# Side-chain swaps in a minibinder against an Anaerocolumna DUF

The target was a domain of unknown function (DUF) from Anaerocolumna, annotated from an E. rectale gene description.

Target sequence: MKEEIGFKELEKNIETTIYEGILKLGYNPDEALSIYYDLDLLNYLLQKDFIHNIQCLDHLQEFITYVNPRLYNIDILLEKGRFKFTVPKEGIAYIYKENQNNNFLTELIKLVKTHNFTLEDVLAVFGHYSNEFVCEEMNNSEFQYVIYFKDSNIDKFKYCFSFDEMGGYYHRLLDYSFNRIMEE

Starting binder: MTKKELIREIRKYLYRYGGSNAENISGLNLDEYDEDELEDILEAFQTVTDTESFKETLAAILQ

Structure prediction before any mutation:
């Protein structure tokens, strides 16, 4: 049961990461997709303390079986110090179908694909889903604003926005990843 | 430009077109490249104007 909690968190992260990518890059039903994780993020998601990549890779063989009914036969390789997760086209189709009701992320990404959106446009999207969201201006070289819902049940990620002469962009972070950036 | 500055500029294209975990999705490991290689990568991305040109450019870099 403890392993299932970590496996559920990792599966959820894979699915939402791929879904965000599909929305930005376009859905292609004939292609597998890959995503990369480092050991520290995997330890965080799995609730493990592996020191060596190979220990984590061995553990992840159980994860492959765990997700098979939903993501089909995923492939996991170590590639230059990172874990490459490849989800076959059937698993991608599952992710695309099962996330159609994620209206917030869909609406946000439709906005950001315009490339000339404003902070006001972003705040309007958040406001469609809650009147209790946070927007903080940051004074650092990595991003200008962090925006998130106070109610993590709506969406648990922090959205770090920047605007420059090319337009706006964001990166979407788990609290773990956000805290690592802020400590640097 | 320094290596750190080059990586930061390249990441703007990854986040803009490829998603929040774009390095994780793209397969680029920017720390593997030296400054000359990063300059070439940034120059390639500077021609990107849309999702399709981003995908083509990324595929070319990863070959």
């Amino acid at each position: 049961m403890k392993e299932e909690i970590g496996f559920k968190e990792l599966e959820k992260n894979i699915e939402t990461t791929i879904y965000e990518g599909i929305l930005k890059l376009g859905y292609n039903p004939d292609e597998a997709l890959s995503i990369y994780y480092d050991l520290d993020l995997l330890n965080y998601l799995l609730q493990k303390d592996f020191i060596h990549n190979i220990q984590c890779l061995d553990h992840l063989q159980e994860f492959i079986t765990y997700v098979n009914p939903r993501l089909y036969n995923i492939d996991i390789l170590l590639e230059k110090g990172r874990f490459k997760f490849t989800v076959p086209k059937e698993g991608i189709a599952y992710i695309y179908k099962e996330n159609q009701n994620n209206n917030f992320l869909t609406e946000l990404i439709k906005l950001v694909k315009t490339h000339n959106f404003t902070l006001e446009d972003v705040l309007a999207v958040f406001g469609h889903y809650s009147n209790e969201f946070v927007c903080e201006e940051m004074n650092n070289s990595e991003f200008q604003y962090v925006i998130y819902f106070k109610d993590s049940n709506i969406d648990k990620f922090k959205y770090c926005f920047s605007f420059d002469e090319m337009g706006g962009y964001y990166h979407r972070l788990l609290d773990y990843s956000f805290n690592r950036i802020m400590e640097e | 430009m320094t290596k750190k500055e080059l990586i930061r500029e390249i990441r703007k294209y990854l986040y803009r077109y490829g998603g929040s975990n774009a390095e994780n999705i793209s397969g680029l490991n920017l720390d593997e490249y030296d400054e000359d290689e990063l300059e070439d990568i940034l120059e390639a991305f500077q021609t990107v104007t849309d999702t399709e040109s981003f995908k083509e450019t990324l595929a070319a870099i990863l070959q």

All structures and outcomes described here were predicted by computation, and none was measured in an experiment.

## Helix 1 and the adjoining loops

The Arg16Glu mutant, altered in the binder's helix 1, was expected to bind far more weakly than the starting design. Arg16 had hydrogen-bonded to target His115 and the backbone of Met166 and Gly168, while lying against Met166 and Tyr169. Glutamate is shorter and cannot donate such bonds, which may explain why the mutant could not be placed reliably on the target.

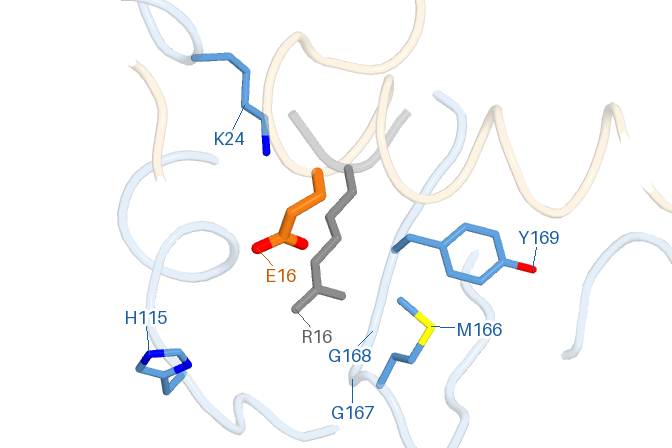
Arg16Glu near target His115, Met166, Gly168 and Tyr169, with the old side chain in gray, the new one in orange and target residues in blue. Throughout, dashed lines are the polar contacts of just the one model drawn; the text goes by what most predictions agree on, which may be fewer bonds.

When Ser20Ala was introduced in the loop after helix 1, the predicted complex was about as tight as before, and serine was retained. Alanine kept the backbone hydrogen bond to target Glu20 and the packing on Arg172. It lost serine's other bonds to those residues and its contact with target His171, suggesting that the hydroxyl added little.

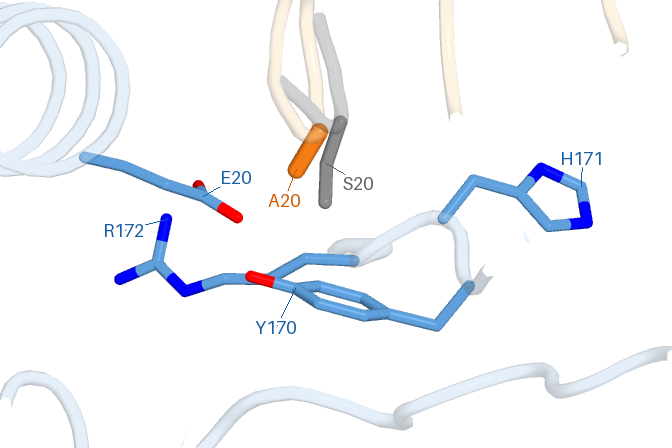
Ser20Ala beside target Glu20, His171 and Arg172.

Arg8Lys in helix 1 and Asn21Gly in the following loop together enhanced predicted affinity, and this mutant became the working design. Lys8 hydrogen-bonded to the backbone of target Ser141, which arginine had only grazed. Gly21 gave up asparagine's hydrogen bond and packing with target Thr17, while binder Arg16 gained a backbone hydrogen bond to target Lys24. Glycine may have let the loop settle differently, but neither swap was tested alone.

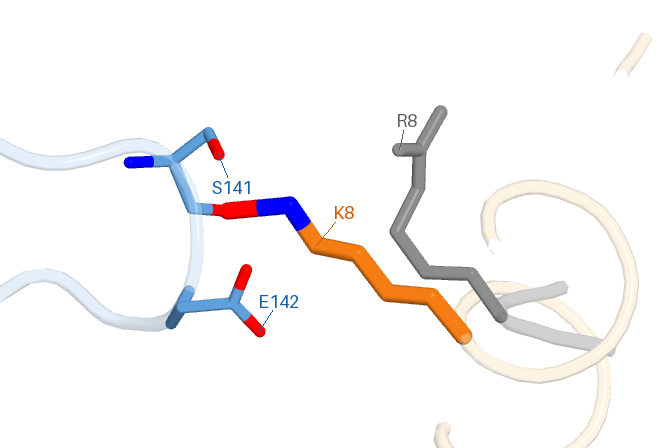
Arg8Lys beside target Ser141 and Glu142.

With Leu28Asp made in the loop after helix 2, binding was likely to be poorer, and the swap was dropped. Both side chains made only glancing contact with target Arg82, as aspartate also did with His171. The losses lay farther off, in hydrogen bonds from binder Lys8 to target Ser141 and from binder Arg16 to target Lys24 and Met166, suggesting an indirect effect on the fit.

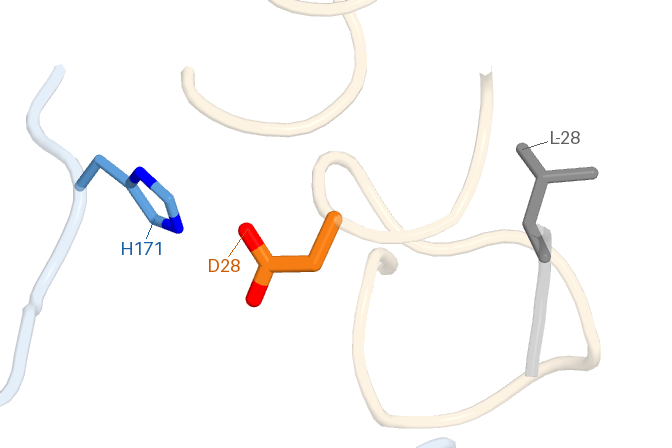
Leu28Asp near target His171, with the old binder laid onto the new pose.

## Contacts from helices 1 and 4 and the first loop

The mutant combining Ser20Asp in the first loop with Lys55Ile in helix 4 was expected to bind far more weakly than the working design. Asp20 hydrogen-bonded to target His171 but put a negative charge beside target Glu20, formerly serine's bonding partner. Ile55 still touched target Leu25 but lost lysine's hydrogen bond to its backbone. Either the repulsion or the missing bond could have contributed.

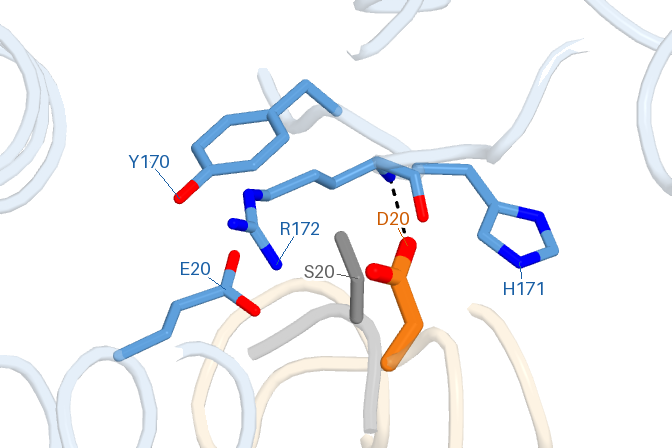
Ser20Asp among target Glu20, His171 and Arg172.

When Lys4Tyr and Gly18Arg were introduced in helix 1, the modelled complex was far weaker, with no dependable binding arrangement. Lys4 had only brushed target Glu184, and Gly18 had lain just within reach of target Gly21, Lys24 and Leu25. Arginine may have been too large for that space, though its effect was not separated from that of tyrosine.

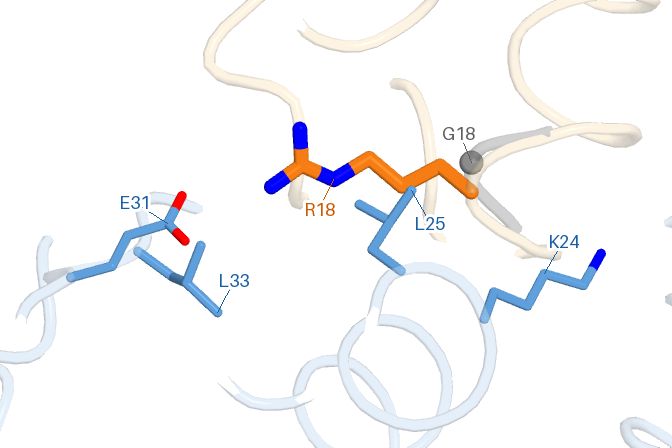
Gly18Arg near target Lys24, Leu25, Glu31 and Leu33.

Tyr13Phe in helix 1 and Phe54His in helix 4 together greatly reduced predicted affinity. Tyr13 had rested on target Met166 and Phe54 on target Leu25, but the mutant's position on the target was uncertain. A polar histidine would plausibly suit leucine less well than phenylalanine did, although removing the tyrosine hydroxyl may also have mattered.

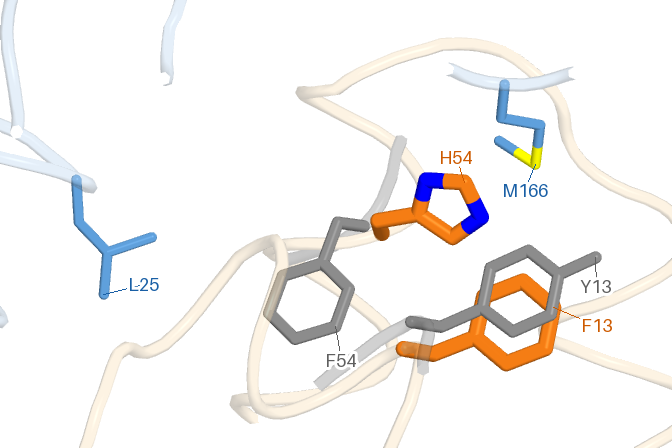
Phe54His and Tyr13Phe with target Leu25 and Met166.

## Helix 2 and the surrounding contacts

With Lys8Arg made in helix 1 and Ile25Leu in helix 2, binding was likely to be better, and both swaps entered the working design. The restored Arg8 traded lysine's hydrogen bond for packing on target Ser141 and Glu142 and a salt bridge with Glu142. Binder Leu25 reached target Thr17, Ile18 and Ile35, where isoleucine had packed only on Thr17, so branching farther from the backbone may have suited this largely nonpolar patch. Binder Arg16 also gained a hydrogen bond to the backbone of target Gly167. The gain could not be assigned to either swap alone.

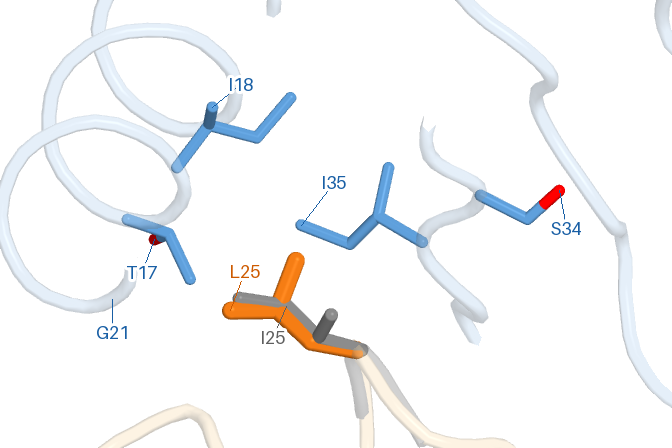
Ile25Leu against target Thr17, Ile18 and Ile35.

The Gly19Asp mutant, altered in the first loop, was expected to bind more weakly than the working design. Glycine had lightly touched target Glu20 and Lys24, and aspartate merely grazed Lys24. Despite new contacts from binder Glu23 and Glu32, the backbone hydrogen bonds from binder Arg16 to target Lys24 and from binder Ser20 to target Glu20 disappeared. The loop may have needed glycine's conformational freedom.

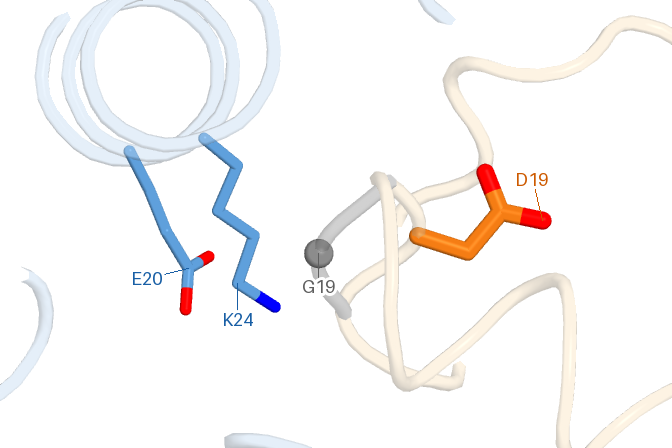
Gly19Asp near target Glu20 and Lys24.

When Lys12Arg in helix 1 and Lys55Glu in helix 4 were introduced, the predicted complex was far weaker. Arg12 lay on target Tyr169 as lysine had. Glu55 still touched target Leu25 but lost the hydrogen bond to its backbone, as Ile55 had earlier. This hinted that position 55 needed a donor, but both mutants carried a second swap, and the contacts scarcely explained so large a drop.

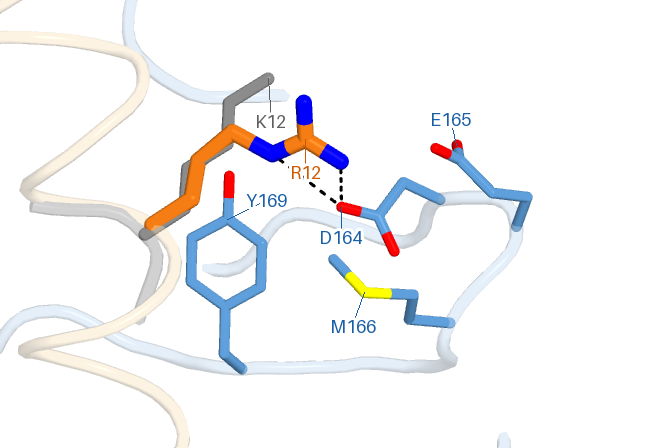
Lys12Arg near target Asp164, Met166 and Tyr169.

The Arg16Ile swap in helix 1 reduced predicted affinity. Isoleucine preserved the packing on target Met166 and Tyr169 but lost the salt bridge that arginine by then formed with Asp164, along with hydrogen bonds to Gly167 and Lys24. Binder Lys12 took over the pairing with target Asp164, apparently without making up the loss. Nonpolar packing thus seemed to be only part of arginine's role.

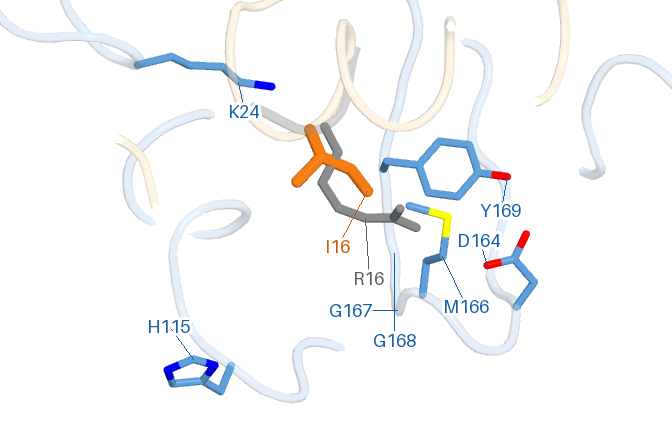
Arg16Ile among target Asp164, Met166, Gly167 and Tyr169.

With Leu25Phe made in the binder's helix 2, binding was likely to be far poorer. Phenylalanine kept leucine's contacts with target Thr17, Ile18 and Ile35 and added Gly21, so lost contacts did not explain the result. The rigid ring may have been too bulky for the site.

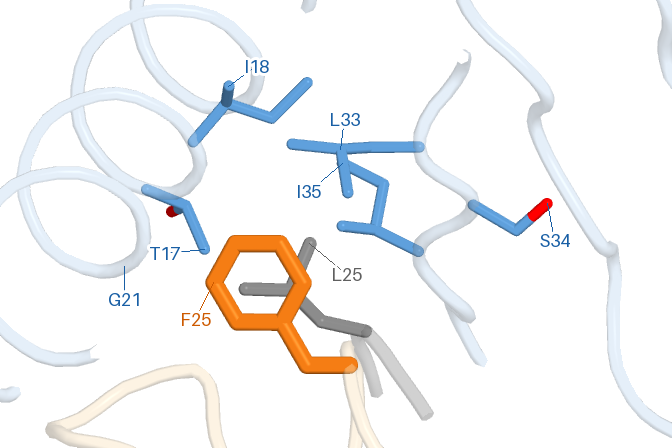
Leu25Phe against target Thr17, Ile18, Gly21 and Ile35.

## The target's Met166 loop and Tyr36 strand

The mutant carrying Arg16Gln in helix 1 and Asn24Phe in helix 2 was expected to bind far more weakly than the working design. Gln16 packed on and hydrogen-bonded to target His115, abandoning arginine's contacts around Asp164 and Met166. Phe24 kept the backbone pairing with target Tyr36 but lacked asparagine's side-chain bond to it. Binder Leu25 also lost its packing, suggesting that both regions had been disturbed.

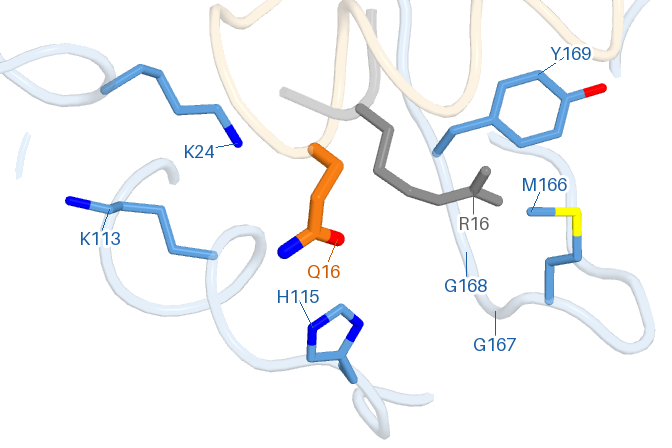
Arg16Gln near target His115, Met166 and Tyr169.

When Arg16Pro was introduced in helix 1, the modelled complex was far weaker and had no trustworthy geometry. Proline could offer neither arginine's charge to target Asp164 nor its hydrogen bond to Gly167. Lacking a backbone amide hydrogen, it may also have distorted the helix.

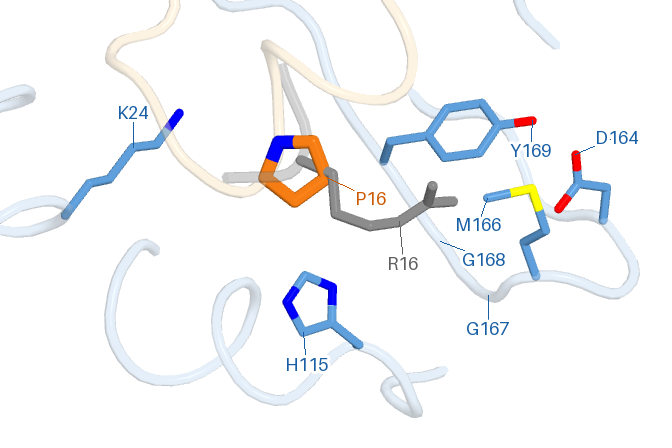
Arg16Pro near target Asp164, Met166, Gly167 and Tyr169.

The Asn24Gln swap in helix 2 enhanced predicted affinity and was carried into the working design. Glutamine preserved both the backbone pairing and the side-chain hydrogen bond with the backbone of target Tyr36, and it newly packed on Ile35. Its extra methylene probably supplied nonpolar contact while leaving the amide free to bond.

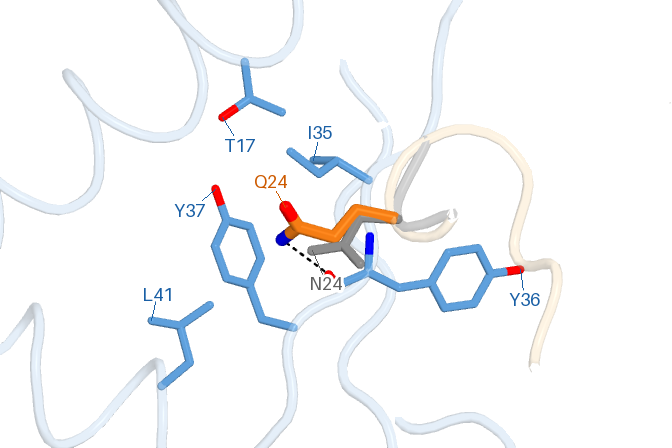
Asn24Gln beside target Ile35, Tyr36 and Tyr37.

With Arg16Gln made in helix 1 and Gly27Phe in the loop after helix 2, binding was likely to be far poorer. No reliable placement emerged. Glutamine removed the charge that had paired with target Asp164, and phenylalanine may have strained the loop where the Gly27 backbone had hydrogen-bonded to target Arg82. Their separate effects were unresolved.

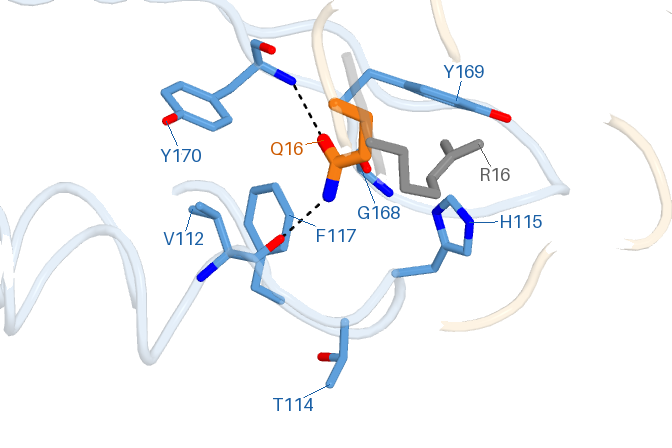
Arg16Gln near target His115, Phe117 and Tyr169.

The mutant pairing Arg16Lys in helix 1 with Gly19Glu in the first loop was expected to bind far more weakly than the working design. Lys16 still packed on target Met166 and Tyr169 and bonded to the nearby backbone, but ceded the Asp164 salt bridge to binder Lys12. Glu19, like glycine, hardly touched the target, yet binder Ser20 lost its backbone bond to target Glu20, as it had with Asp19. The loop swap prevented a clean comparison of lysine with arginine.

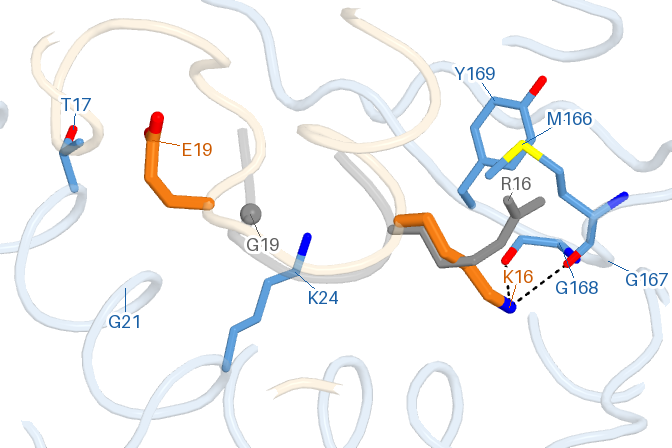
Arg16Lys and Gly19Glu near target Thr17, Lys24, Met166 and Tyr169.

When Tyr13Phe in helix 1 and Gln24Gly in helix 2 were introduced, the predicted complex was far weaker. Phe13 packed on target Met166 as tyrosine had, whereas Gly24 lost glutamine's bonds to target Tyr36 and its packing on Ile35. Binder Leu25 shifted from target Thr17 and Ile18 toward Leu33 and Ser34. These changes pointed to position 24, but Phe13 had also appeared in an earlier mutant predicted to bind far worse, and could not be excluded.

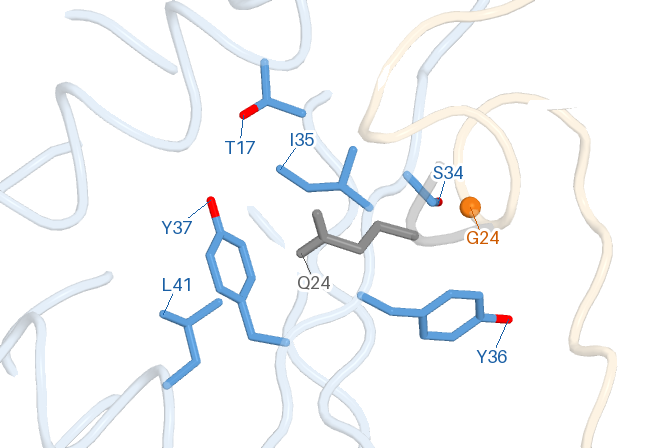
Gln24Gly beside target Ser34, Ile35 and Tyr36.

## What the target wanted from a binder

The best design overall was the working design reached with Asn24Gln. It differed from the start by Asn21Gly, Asn24Gln and Ile25Leu, had a confidently modelled interface, and was predicted to bind far better.

Final binder: MTKKELIREIRKYLYRYGGSGAEQLSGLNLDEYDEDELEDILEAFQTVTDTESFKETLAAILQ

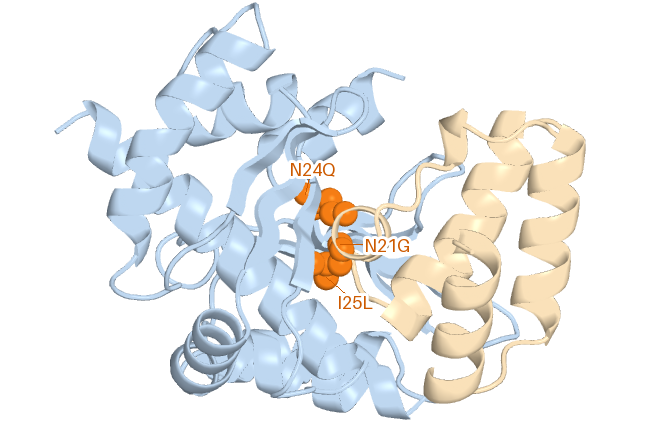
The final complex, with the target in pale blue, the binder in pale orange and side chains that differ from the start as orange spheres.

The predictions favored arginine at binder position 16, long enough to lie on target Met166 and Tyr169 while reaching Asp164 and the neighboring backbone. In helix 2, they favored glutamine at 24, bonding to target Tyr36 and packing on Ile35, and leucine at 25, fitting against target Thr17, Ile18 and Ile35.

Less directly, they supported binder Arg8 near target Glu142, Lys12 and Tyr13 against target Tyr169 and Met166, and Phe54 and the donor Lys55 against target Leu25. Binder Tyr15, on target Tyr169 and His171, was never varied. The favored designs had glycine at binder positions 18, 19, 21 and 27, and a small neutral residue at 20.

The predictions argued against replacing binder Arg16, putting an aromatic ring at 25, or placing aspartate at 19 or 28. Paired swaps also cautioned against negative charge at 20 or 55, large side chains at 18 or 27, and glycine or phenylalanine at 24.